User: The target is a peptidase C-terminal archaeal/bacterial domain-containing protein from an Acidobacteriota bacterium.

Target sequence: MRRLTLPLAGLLCALGAAACGSSLLSQIPTAPSSSPKTDTFAGQLTTNGGTSFSFTTVASGPVKATLTDVGGGVAIGFSLGTWDGTTCHLVMANDAAVAGAVLSGTASSAGTYCVRVYDPSPSTVTDAVSYSVNVEYPGPKT

Starting minibinder: MSNQEKIREMLEYYKKTKEESTAPLRLPEGSLRVRVNPNGSIVVSISGKNSITAVEEDGKLTFYITLGKKTYEIRVEVEDEENNLYKLTIYEQ

Predicted starting complex, target first:
Amino acid sequence: MRRLTLPLAGLLCALGAAACGSSLLSQIPTAPSSSPKTDTFAGQLTTNGGTSFSFTTVASGPVKATLTDVGGGVAIGFSLGTWDGTTCHLVMANDAAVAGAVLSGTASSAGTYCVRVYDPSPSTVTDAVSYSVNVEYPGPKT
Amino acid sequence: MSNQEKIREMLEYYKKTKEESTAPLRLPEGSLRVRVNPNGSIVVSISGKNSITAVEEDGKLTFYITLGKKTYEIRVEVEDEENNLYKLTIYEQ
């Protein structure tokens, strides 16, 4: 049976919350299967430029990407998507994002995702523009 | 043309051609665009200090889009999994 891929393949989830073991006592809460992790990605965006940053979730759960800082009052491209090893395949975007812009979703399973910042048009970024992005996602247990 | 009709035309173009197709939606609070890529994936785009949240529940994908003080929904349902055909419905209330 072929499986279709939607834009965020991890968002279409079969929950892995099968009843643990054969014992009713196994329903007592244990350590979570993941812990929230935050990565910070920063750099400079050049004319016609674009940069992708991947991150790997270890479980289903919330993903939140925030463009926390952009220099020079320039609105830039900001996006969230799925990572195939070389390309960030976008699911959602903001083509004129300013500091405080948020893109979020639910990762439906463990997988590799990405944020991408980019020059939304050739004349928008005329000098290098600094940026910072925070990504919150389900990371390894601590 | 209503925003729902723009979405329908975008999807019909994709069904015929399997080429990228975009629906620019007319909303008073800001820009919203929906794109279907050749591989069938769907991208929702905004601009400015706005937000998108994508939620999957019961096998359905919903985009919650906040433009200014108003929230819109785009719900994605599979119509033909084999051919990457979807139904997208915008809720403007």

All structures and effects on binding here are predictions and may be mistaken.

What happens if the binder takes E to D at position 56 and E to R at position 81?

Model: E56, on a strand, grazes target L11, while loop residue E81 has no stable contact. The pair is predicted to be harmful. The binder shifts, with D56 against target L12 and R81 brushing L6. Neither substitution can be blamed individually, and both are dropped.

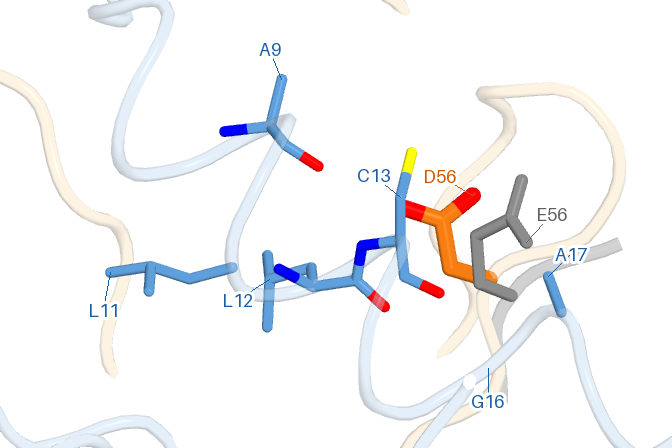
E to D at position 56 is shown near target L11, L12 and C13, with the old side chain gray, the new one orange and target residues blue. In every panel, a dashed line is a polar contact in that particular model; the text counts only contacts that most of the models share.

User: What about S to D at position 47 with E to R at position 82?

Model: Both lie in loops: S47 lightly touches target N94, D95 and A96, and E82 makes no lasting contact. This mutant is predicted to be very harmful. The binder docks differently, with a backbone hydrogen bond from D47 to target N94 and R82 still unengaged. Repulsion from target D95 may contribute, though the substitutions are not separated.

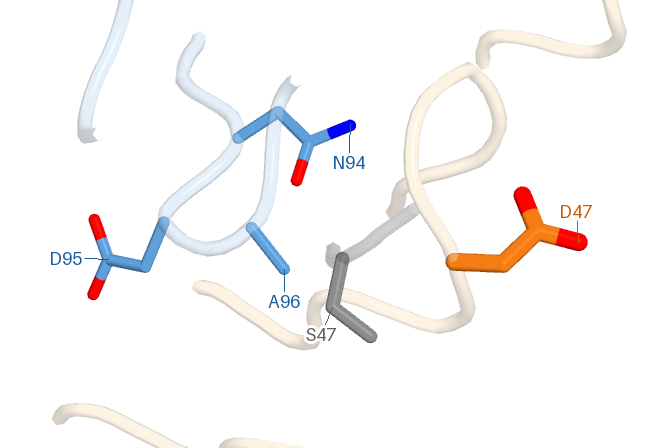
S to D at position 47 is shown with target N94, D95 and A96.

User: And I to V at position 52?

Model: I52, on a strand, rests against target M92 and L103 and forms a backbone hydrogen bond with S104. The substitution is predicted to be harmful. Valine keeps M92 and the bond but loses L103 as the binder moves. Being a carbon shorter, it probably fills this hydrophobic patch less well.

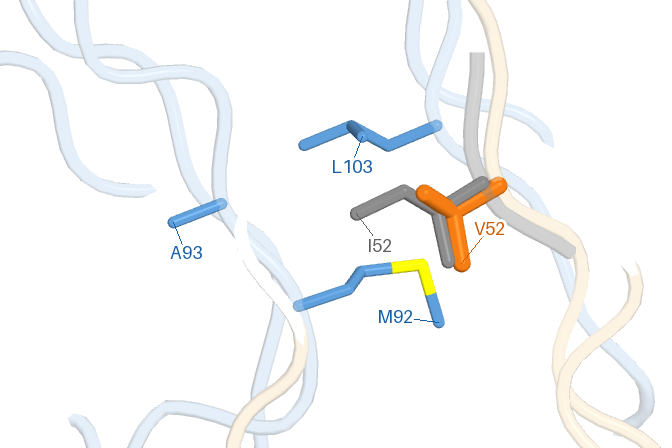
I to V at position 52 appears beside target M92, A93 and L103.

User: How does N to R at position 50 fare?

Model: Loop residue N50 only skims target N94, A101 and V102. The prediction is that arginine is very harmful. The binder is displaced, yet R50 skims the same residues, so the contacts do not explain the loss.

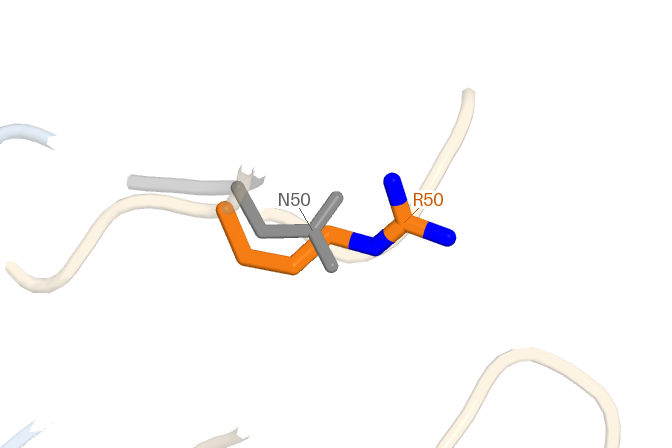
N to R at position 50 is shown with no target residue close enough to draw.

User: What does I to L at position 52 do?

Model: Against isoleucine, with its contacts to target M92, L103 and S104, leucine is predicted to be harmful. It retains all of them, but the binder settles differently, bringing its A54 and F63 against target M92. Since the two side chains are the same size, shape probably matters here.

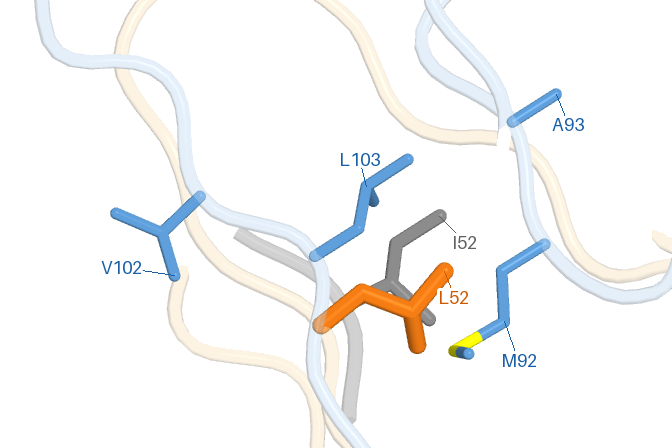
I to L at position 52 is drawn with target M92, V102 and L103.

User: What about F to Y at position 63?

Model: F63, on a strand, leans on target V91. Tyrosine is predicted to be helpful. The ring stays against V91 and gains a hydrogen bond to its backbone, although binder V43 loses touch with that residue. The added hydroxyl likely satisfies an exposed backbone group on the target strand. This becomes the best design so far.

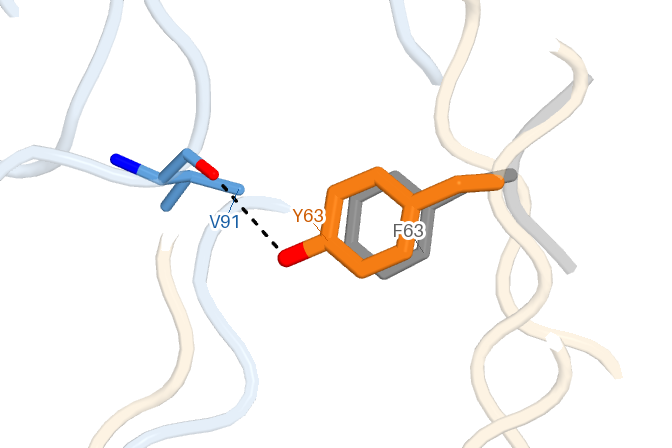
F to Y at position 63 is shown next to target V91.

User: On that design, what about V to I at position 34 with I to V at position 52?

Model: Strand residue V34 has no regular target contact, while I52 meets target M92, L103 and S104. Together they are predicted to be harmful. I34 stays unengaged and V52 keeps those partners, but the binder moves and its Y63 loses the bond to target V91. This agrees with the earlier valine result, leaving the effect of I34 unknown.

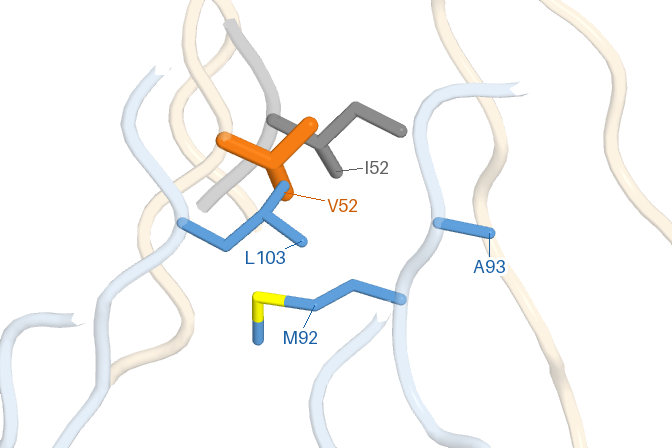
I to V at position 52 is pictured with target M92, A93 and L103.

User: And I to S at position 52?

Model: Replacing the isoleucine that covers target M92 and L103 is predicted to be very harmful. Serine keeps only the backbone bond to S104. In the altered placement, binder V44 loses its bond to target V91, and a new salt bridge from binder R35 to target D95 does not compensate. A small polar side chain presumably leaves the hydrophobic patch poorly covered.

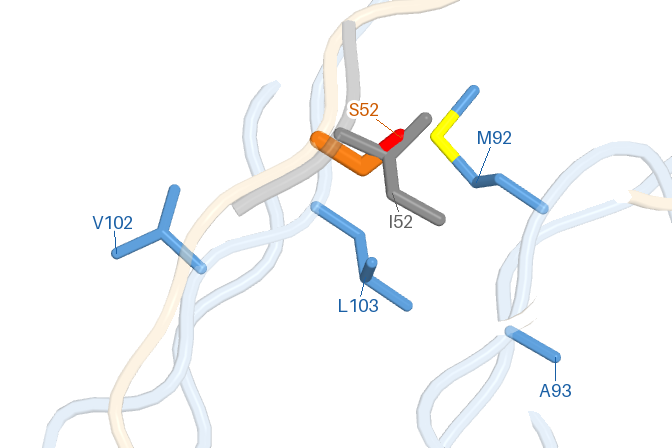
I to S at position 52 appears with target M92, V102 and L103.

User: What follows from V to L at position 44?

Model: V44 pairs its strand with the target's through backbone hydrogen bonds to V91 and A93. Leucine is predicted to be harmful. The binder slides, those bonds disappear, and its I52 loses target L103 and S104. Valine, branched close to the backbone, favors strand geometry and may hold the pairing better.

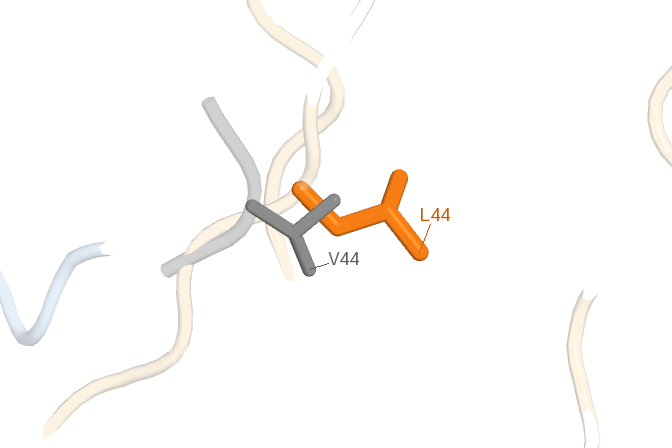
V to L at position 44 is shown with the old binder overlaid on the new pose and no target residue near enough to draw.

User: How about A to L at position 54?

Model: A54, on a strand, makes backbone hydrogen bonds with target S104 and T106. This substitution is predicted to be helpful. Leucine preserves the bonds and reaches target M92, probably burying hydrophobic surface that alanine leaves open. It joins Y63 in the best design so far.

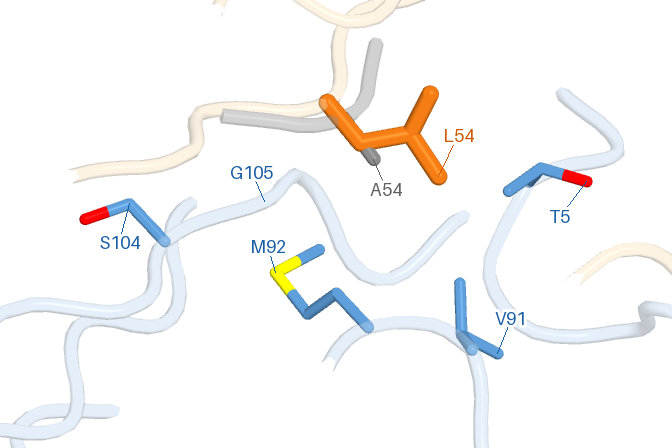
A to L at position 54 is drawn with target V91, M92 and S104.

User: What about P to T at position 24 with S to I at position 45?

Model: Both sit on strands, P24 without a persistent target contact and S45 against target A93. The combination is predicted to be helpful. The binder repositions, and I45 touches both A93 and D95, while T24 stays off the interface. Broader packing by isoleucine is a plausible reason, but neither substitution is tested alone. Both enter the best design so far.

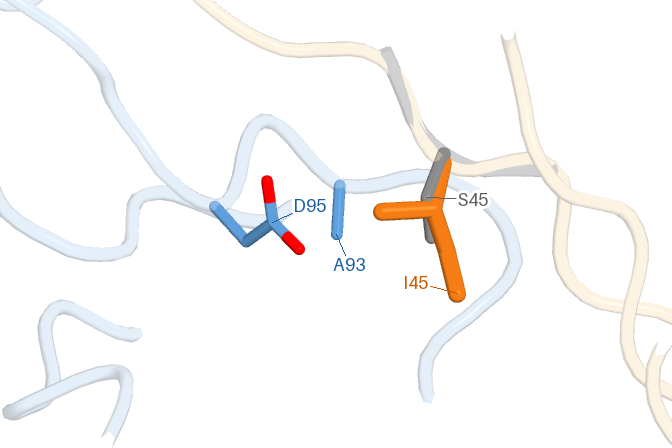
S to I at position 45 is shown near target A93 and D95, with the old binder overlaid on the new pose.

User: And V to A at position 43?

Model: Strand residue V43 now nestles against target L90, V91 and M92. Alanine is predicted to be harmful. It gives up M92, and new contacts with target L90 from binder N37 and I45 do not make up the difference. A single methyl group seems too small for this hydrophobic stretch.

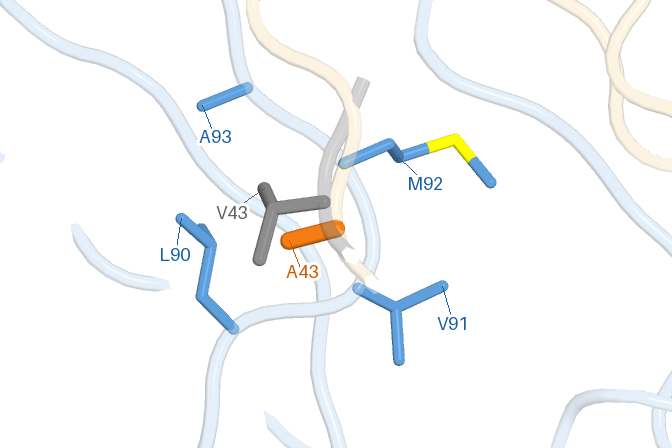
V to A at position 43 appears beside target L90, V91 and M92.

User: What does E to Q at position 81 do?

Model: E81 has no dependable target contact, and glutamine is predicted to be harmless, with no real gain. The binder shifts and Q81 just brushes target T5, suggesting that this negative charge matters little. E81 stays.

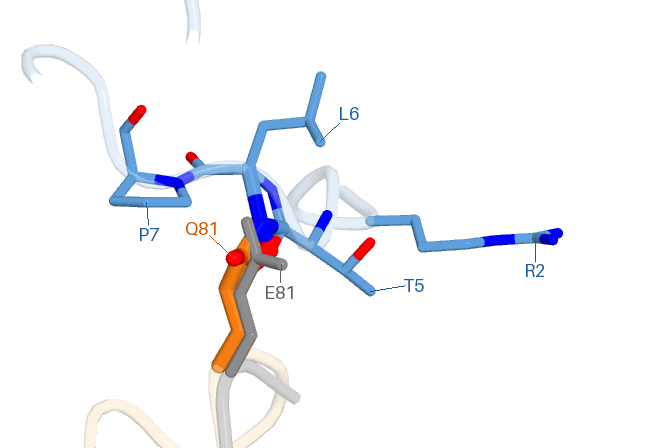
E to Q at position 81 is shown with target R2, T5 and L6.

User: What about I to D at position 45 with I to V at position 52?

Model: I45 lies against target A93 and D95, and I52 against M92 and L103. This mutant is predicted to be very harmful. V52 keeps its partners, while D45 still touches A93 but puts a negative charge beside target D95. Valine at 52 is less costly in earlier backgrounds, so repulsion probably adds to the damage.

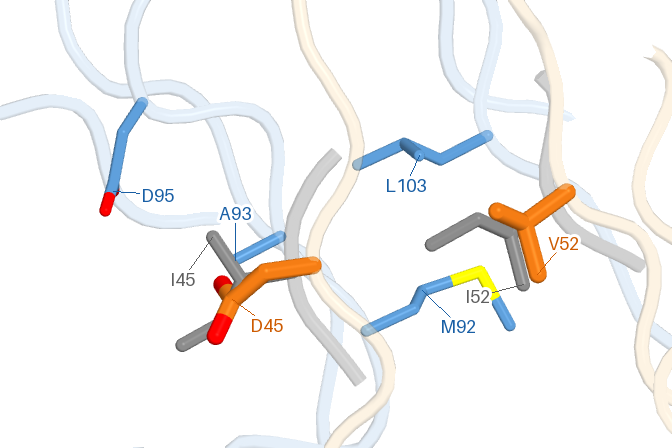
I to D at position 45 and I to V at position 52 are drawn with target M92, A93, D95 and L103.

User: And V to Y at position 44?

Model: V44 supplies backbone bonds to target V91 and A93. Tyrosine here is predicted to be very harmful. Those bonds survive, but the binder moves and its Y63 no longer bonds to V91. Taken with the leucine result, this suggests that larger side chains disturb how the strand seats.

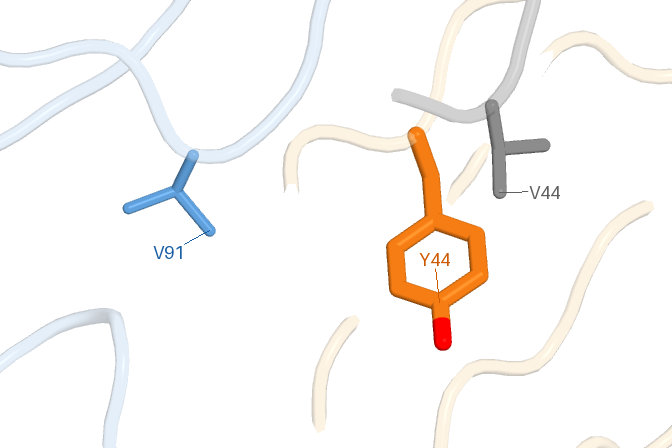
V to Y at position 44 is pictured near target V91.

User: How does L to V at position 54 compare?

Model: L54 now touches target V91 and M92, alongside its backbone bonds to S104 and T106. Shortening it is predicted to be harmful. Valine loses V91 while keeping the rest. Leucine outdoes both alanine and valine, likely through its longer reach.

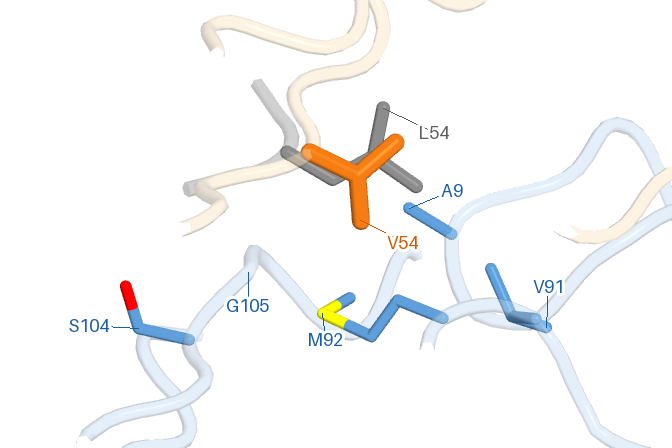
L to V at position 54 is shown with target V91, M92 and S104.

User: What about L to Y at position 61?

Model: Strand residue L61 does not consistently meet the target. Tyrosine is predicted to be harmless but no improvement. It reaches target L8 and L12, so added contact near the target's N terminus apparently need not help. L61 is retained.

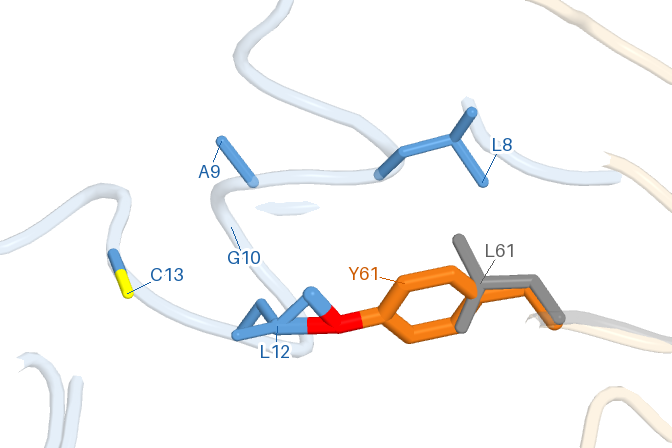
L to Y at position 61 appears with target L8, A9 and L12.

User: And N to D at position 39?

Model: N39, in a loop, faintly contacts target T5. The substitution is predicted to be harmless, leaving things about level. D39 has no stable contact, while binder Y86 picks up target L8. The position seems peripheral, and N39 stays.

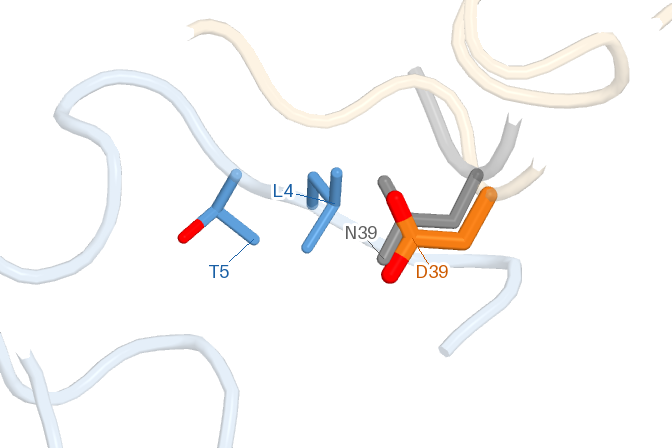
N to D at position 39 is drawn beside target L4 and T5.

User: What happens with I to W at position 46 and I to W at position 52?

Model: Strand residue I46 touches target N94 and makes backbone bonds to A93 and D95, while I52 covers M92 and L103. The two tryptophans are predicted to be very harmful. W46 keeps its bonds but loses N94, and W52 adds A93. As the binder shifts, its V43 loses target M92 and its G48 loses a backbone bond to target A96. Excess bulk is the likely cause, though either ring could be responsible.

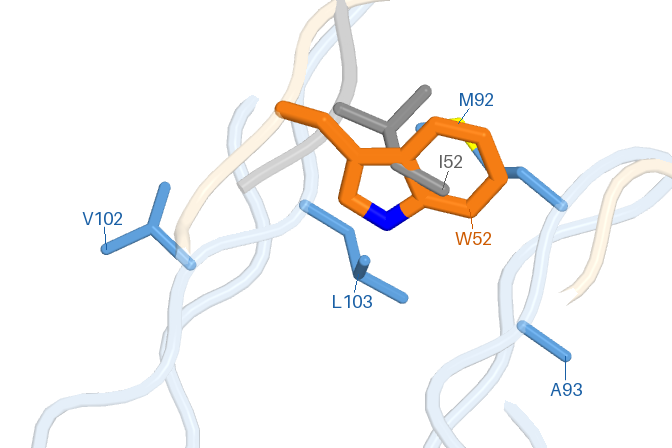
I to W at position 52 is shown with target M92, A93 and L103.

User: Which design is best overall?

Model: It carries P to T at position 24, S to I at position 45, A to L at position 54 and F to Y at position 63. It is predicted to bind far better than the start, with a confidently modelled interface.

Final sequence: MSNQEKIREMLEYYKKTKEESTATLRLPEGSLRVRVNPNGSIVVIISGKNSITLVEEDGKLTYYITLGKKTYEIRVEVEDEENNLYKLTIYEQ

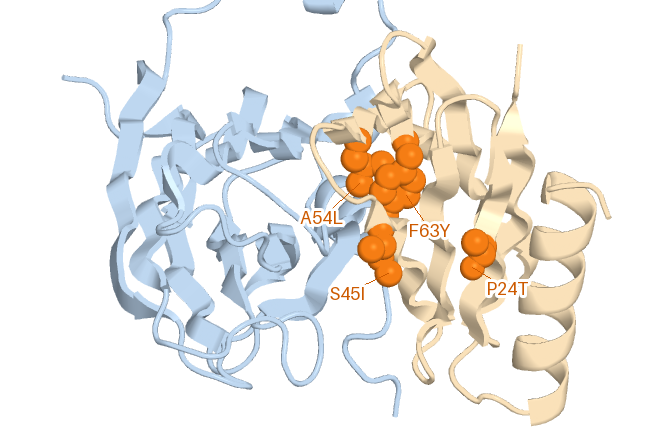
The whole final complex shows the target in pale blue and the binder in pale orange, with side chains that differ from the start as orange spheres.

User: What does this target want from a binder?

Model: The predictions favor backbone pairing along two target stretches: binder V44, I46 and G48 bond to the segment from V91 to A96, while binder I52 and L54 bond to S104 and T106. Around target M92, they favor closely fitted hydrophobic side chains, with valine at binder position 43, isoleucine at 52 and leucine at 54. Valine suits position 44, and tyrosine at 63 adds a bond to the backbone of target V91. Near target D95, the best design has a salt bridge from R33 and isoleucine at 45, though the latter's benefit is seen only together with T24.

The predictions argue against shrinking positions 43, 52 or 54, swapping 52 for leucine, enlarging 44, or placing arginine at 50. Paired substitutions also warn, less directly, against acidic residues near target D95 and tryptophans at 46 and 52.